The target is C812_01956, a UPF0102 family protein from Paenibacillaceae. The site spans a helix face, a neighbouring strand and adjoining loops, and the binder is a 118-residue nanobody. Every structure and outcome here comes from prediction, and no affinity has been measured.

Target sequence: MSNLGINGQRGDRRKERGRKAEQAACEHLISQGYTILERNWRCRSGELDIIASKRDLLVIVEVRSRSQQAAAFGTPAESVNARKIKQVRDTAAVYLHRRGQSDANLRFDVIAVTFGYGDTIALEHILAAF

Starting nanobody: EVQLVESGGGLVQPGGSLRLSCAASDYISSDDAMGWYRQAPGKGREFVAAILSEGRTSYADSVKGRFTISRDNSKNTVYLQMNSLRAEDTAVYYCAALIFSPLSGAYWGQGTQVTVSS

Numbering is sequential along each chain, not an antibody scheme. The target's helix presents Q23, C26, E27, I30 and S31, followed by G33 and Y34 in a loop, the strand from T35 to R39, and N40. Initially, the binder's CDR1 touches Q23, CDR2 lies along the helix, CDR3 bridges helix and strand, and the framework covers G33 to T35. Each variant is compared with the template, the best design so far.

Problem: Which direction does predicted affinity move with D31R, S58Q and G105P?

Solution: Sharply downward. In the template, the CDR1 backbone at D31 hydrogen-bonds to target Q23, CDR2's S58 bonds to the backbone of target S31, and CDR3's G105 grazes target R39. The variant has no reliable binding pose. Charge reversal, extra bulk or a stiffened loop could each be responsible.

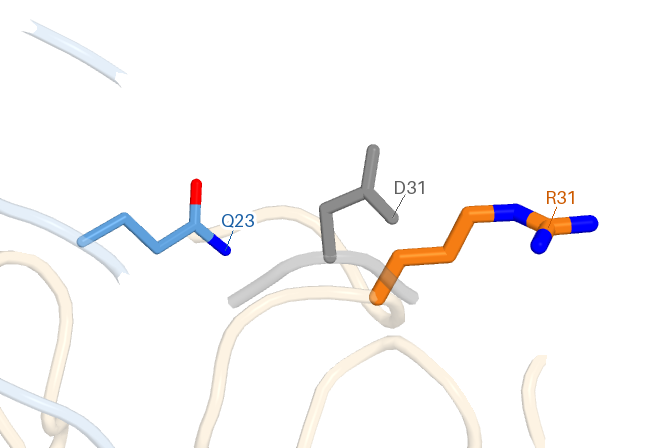
D31R near target Q23, overlaid on the earlier design's pose, with the old side chain gray, the new one orange and target residues blue. Here and below, any dashes link polar atoms that lie close in one sampled model; the text counts only contacts that most of the models share.

Problem: Suppose S104N and A106T are present in CDR3. Is the nanobody predicted to become a poorer binder?

Solution: No, a better one. S104 and A106 only brush target R39 and I36, respectively, whereas N104 and T106 hydrogen-bond to R39, as does the binder's G105 backbone. Binder F47 gains contact with target I30, while L98 loses C26, I30 and R39. Polar partners for the arginine plausibly outweigh the lost packing. This becomes the template.

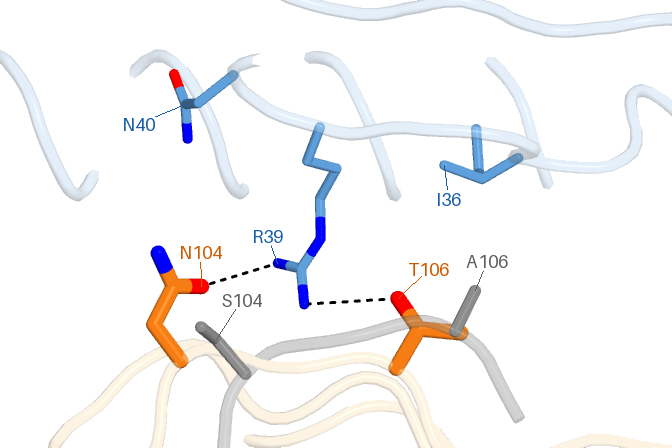
S104N and A106T with target I36, R39 and N40.

Problem: Do A33V, S58N and T106V leave predicted affinity intact?

Solution: No, it drops steeply. Binder A33 in CDR1 sits at the fringe of target E27, while S58 and T106 hydrogen-bond to target S31 and R39. Valine resembles threonine in shape but lacks its hydroxyl, and asparagine needs more room than serine. With no dependable pose, the cause stays open.

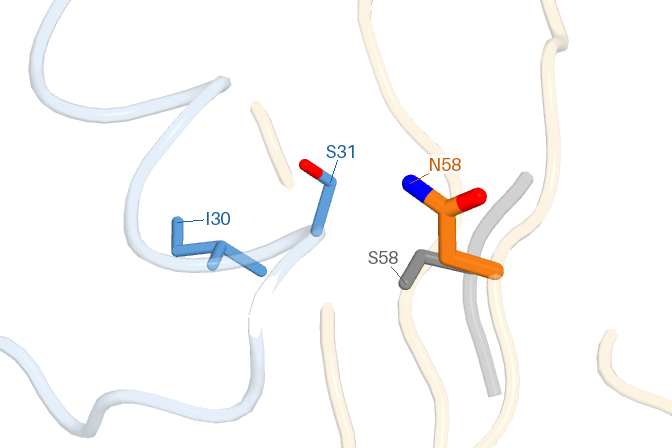
S58N beside target I30 and S31.

Problem: What are R56W and S58R, both in CDR2, likely to do to modelled binding?

Solution: Likely diminish it greatly. R56 forms a salt bridge with target E27, which tryptophan cannot replace, and arginine at 58 puts a long chain where serine nestles against target S31. Either might explain why the variant finds no convincing placement.

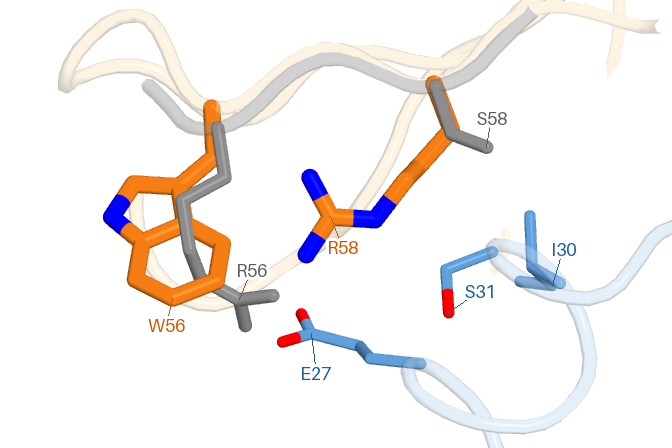
R56W and S58R, overlaid on the earlier design's pose, with target E27, I30 and S31.

Problem: Would one anticipate the variant with S58H, L98I and T106V to bind less well than the template?

Solution: Yes, much weaker binding is predicted. L98, in CDR3, rests on target I36, and isoleucine keeps its hydrophobic character. The other mutations remove the hydroxyls facing target S31 and R39. No trustworthy complex emerges to separate their effects.

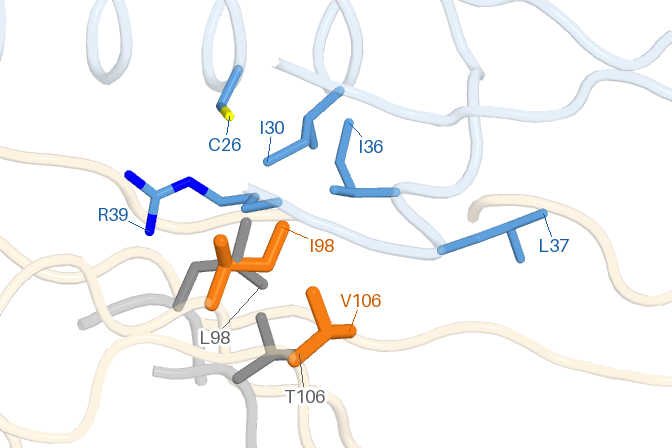
L98I and T106V with target C26, I30, I36, L37 and R39.

Problem: True or false: S58H, L98I and N104S change predicted binding very little.

Solution: False; it deteriorates badly. T106 is retained this time, yet the pose is again uncertain, so losing that threonine cannot be the whole story. Here the bonds at risk run from S58 to target S31 and from N104 to target R39.

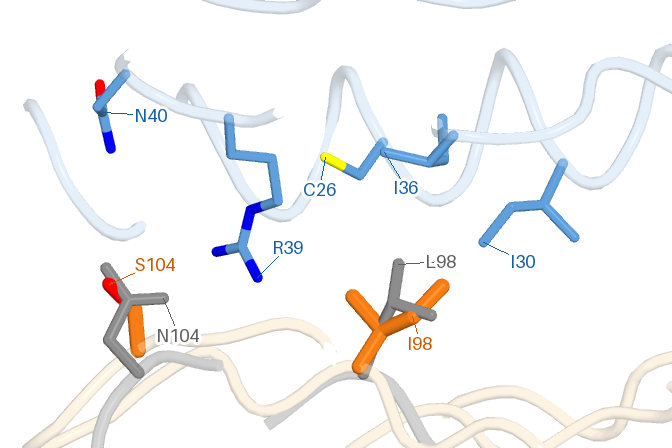
L98I and N104S with target C26, I30, I36, R39 and N40.

Problem: Which direction does computed affinity move with D31E, L98I and N104S?

Solution: Upward. E31 keeps the backbone bond to target Q23, residue 98 shifts from target I36 to I30, and S104 gives up the bond to R39. Binder F100 gains contact with target E27 as F47 leaves I30. The previous variant shares L98I and N104S, which suggests that histidine at 58 is the problem there, although E31 may also help here. All three mutations enter the template.

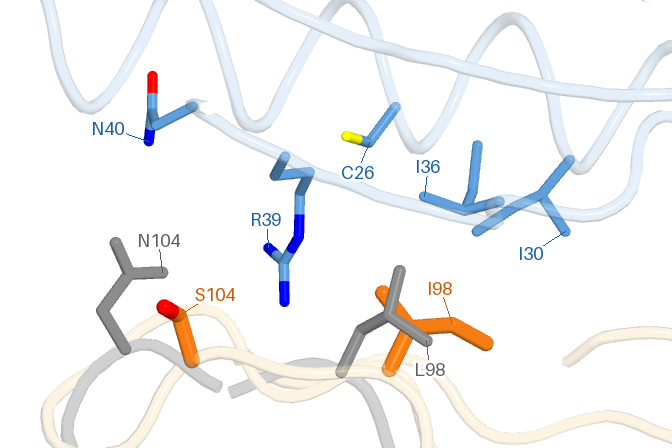
L98I and N104S amid target C26, I30, I36, R39 and N40.

Problem: Suppose L52Y, I98Y and G105E are present. Is a poorer binder expected?

Solution: Yes, a far poorer one. Y52 in CDR2 keeps leucine's contacts with target E27 and I30 and adds a bond to the S31 backbone. Y98 reaches I36 as well as I30, and E105 preserves the backbone bond to R39. Despite further gains at target R19 and R39, binder S53 and S58 lose their hydrogen bonds to E27 and S31. The larger rings may dislodge CDR2 from the helix.

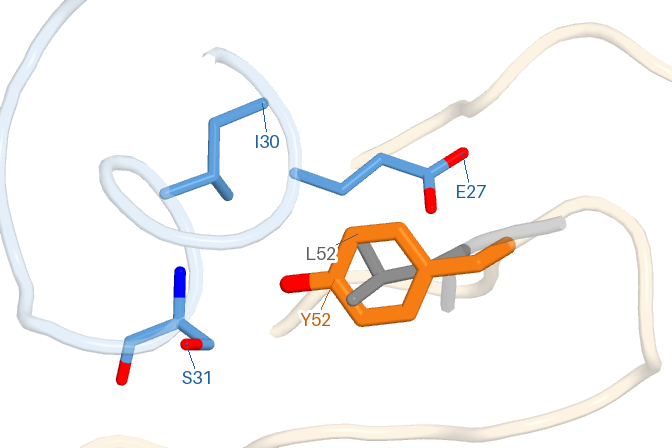
L52Y with target E27, I30 and S31.

Problem: Does P102G, in CDR3, leave predicted affinity intact?

Solution: No, it actually increases. Neither proline nor glycine makes lasting contact with the target, so contacts do not explain the gain. Removing proline's ring may let the loop settle more comfortably. G102 joins the template.

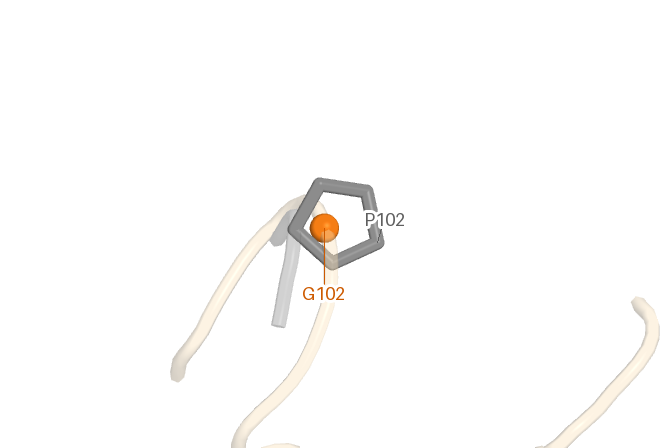
P102G, with no target residue near enough to draw.

Problem: What is I98L likely to do to predicted binding?

Solution: Likely diminish it. Isoleucine leans on target I30, whereas leucine touches C26, I36 and R39 instead. This lone mutation shows that wider contact need not be better. Isoleucine, branched close to the backbone, may fit the hydrophobic patch between helix and strand more snugly.

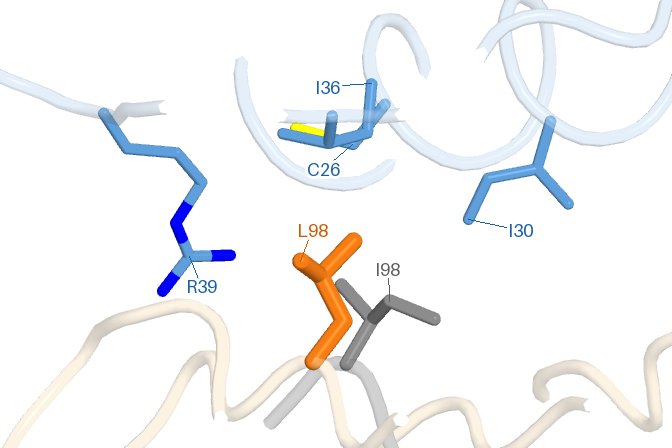
I98L with target C26, I30, I36 and R39.

Problem: Would one anticipate the variant with S58L and F100H to bind less well than the template?

Solution: Yes, far weaker binding is expected. F100 in CDR3 spreads across target Q23, C26, E27 and R39, and histidine offers a smaller, more polar ring. Leucine cannot reproduce the hydroxyl bond from S58 to target S31. The modelled complex is too uncertain to tell which matters more.

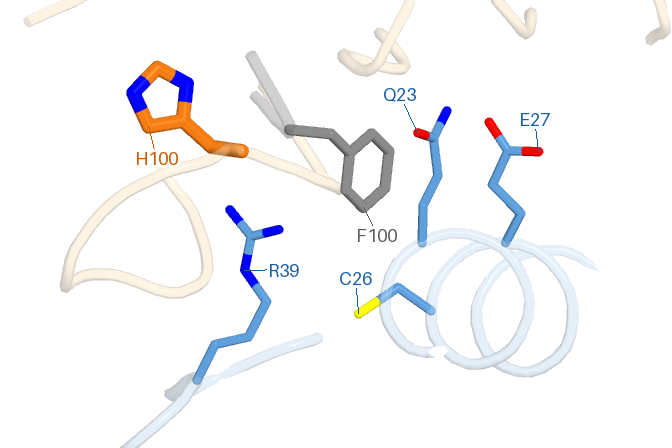
F100H, overlaid on the earlier design's pose, with target Q23, C26, E27 and R39.

Problem: True or false: M34V, G102Y and G105S change predicted binding very little.

Solution: False; it improves. Binder residue 34, in CDR1, has no persistent target contact either way. S105 loses glycine's backbone bond to target R39 and skims L37 and E38, but the backbones of Y102 and S104 now bond to R39. Binder I98 moves from I30 to I36 and R39, while F100 leaves R39. CDR3 seems to resettle around the arginine, though no single mutation can be credited. This is the new template.

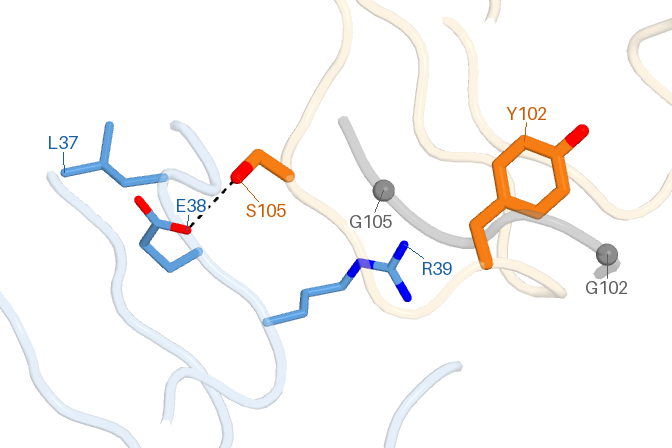
G102Y and G105S with target L37, E38 and R39.

Problem: Which direction does predicted affinity move with Y102G, L103I and T106V?

Solution: Steeply downward. G102 loses the backbone bond to target R39, and I103 loses leucine's light touch on R39 and N40. In this template T106 bonds to the backbone of target I36; valine merely rests against R39. Framework Y37 also loses its bond to target Y34. Since glycine at 102 serves an earlier template well, the missing hydroxyl at 106 is a plausible suspect.

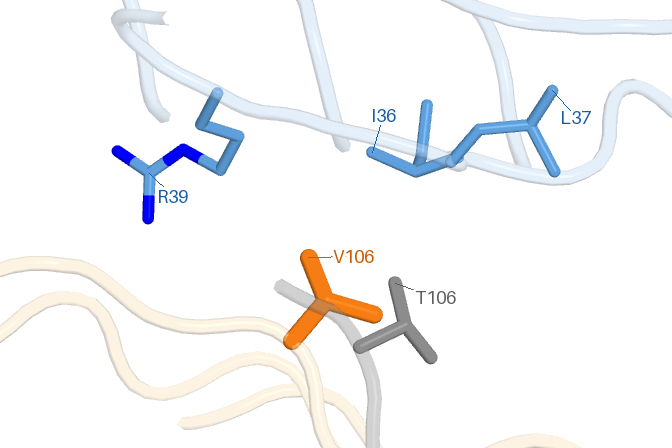
T106V with target I36, L37 and R39.

Problem: Suppose S53K, F100T and T106V are present. Does the model foresee a poorer binder?

Solution: Yes, a much poorer one. Lysine might seem suited to target E27, but S53 already hydrogen-bonds to it through backbone and side chain. F100T removes the ring covering the helix, and T106V removes the hydroxyl facing target I36. No credible pose results.

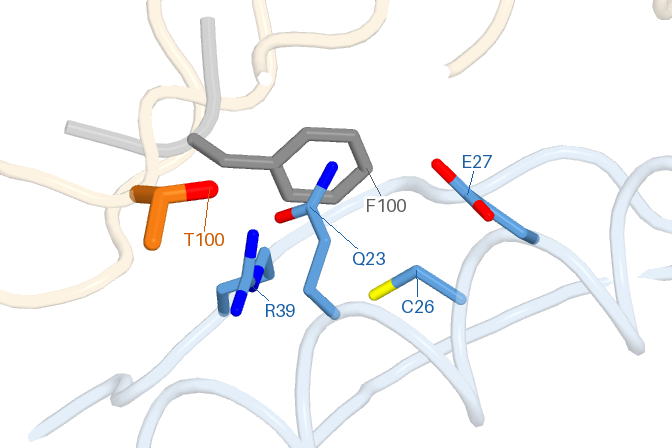
F100T with target Q23, C26, E27 and R39.

Problem: Does L103D leave computed affinity intact?

Solution: Yes, it is about the same. Leucine only grazes target R39 and N40, while aspartate contacts and hydrogen-bonds to N40 and forms a salt bridge with R42. At the edge of the site, these bonds may just repay the cost of shedding water. The template keeps L103.

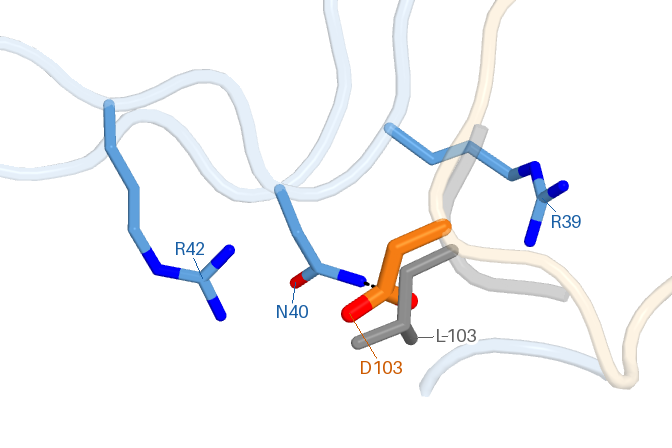
L103D with target R39, N40 and R42.

Problem: What are L52F, I99R and L103P likely to do to modelled binding?

Solution: Likely diminish it severely. F52 adds target S31 to its contacts with E27 and I30, R99 keeps the backbone bond to R39, and P103 loses touch with the target. The S105 backbone gains a bond to R39, but backbone bonds from Y102 to R39 and S53 to E27 disappear, along with I98's contact with I36. Again a ring at 52 accompanies a loosened S53, suggesting crowding, though the CDR3 mutations could also contribute.

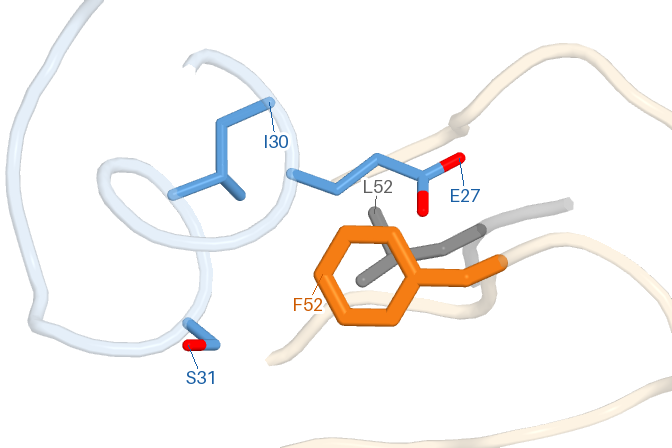
L52F with target E27, I30 and S31.

Problem: Would one anticipate the S105M variant to bind less well than the template?

Solution: Yes, weaker binding is predicted. Serine skims target L37 and E38, whereas methionine brushes R39, and the neighbouring S104 backbone loses its bond to that arginine. The longer side chain probably nudges the loop out of position.

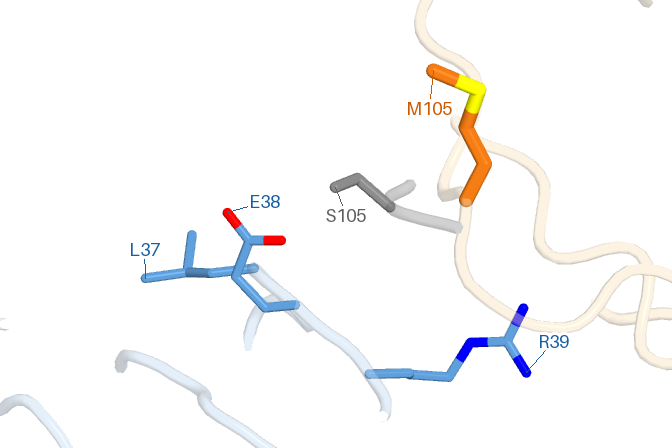
S105M with target L37, E38 and R39.

The best design is therefore the template established by M34V, G102Y and G105S. Relative to the start it carries D31E, M34V, L98I, P102Y, G105S and A106T, and it is predicted to bind far better, with a confidently modelled interface.

Final nanobody: EVQLVESGGGLVQPGGSLRLSCAASDYISSEDAVGWYRQAPGKGREFVAAILSEGRTSYADSVKGRFTISRDNSKNTVYLQMNSLRAEDTAVYYCAAIIFSYLSSTYWGQGTQVTVSS

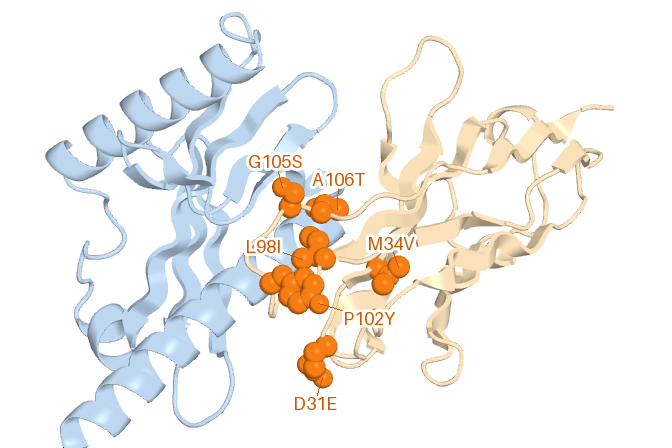
The final complex, with the target pale blue, the binder pale orange and side chains that differ from the start as orange spheres.

Along the target's helix, the predictions favor small hydroxyl side chains at binder positions 53 and 58, for E27 and S31, with R56 supplying a positive charge for E27. Leucine at 52 and phenylalanine at 100 provide hydrophobic cover, and the backbone at 31 engages Q23. Framework Y37, F47 and W108 hold the target from G33 to T35.

Along the strand, they favor isoleucine over leucine at 98, threonine at 106 for the I36 backbone, and a CDR3 that offers backbone hydrogen bonds to R39 from positions 99, 102 and 104. Serine suits 105 better than methionine, and 103 accepts leucine or aspartate.

They disfavor proline at 102 relative to glycine. Larger residues at 58, aromatic rings at 52, replacements for F100 and valine at 106 also look best avoided, although each is seen only alongside other mutations. Above all, the predictions favor preserving the hydrogen bonds to E27, S31 and R39 over simply adding contacts.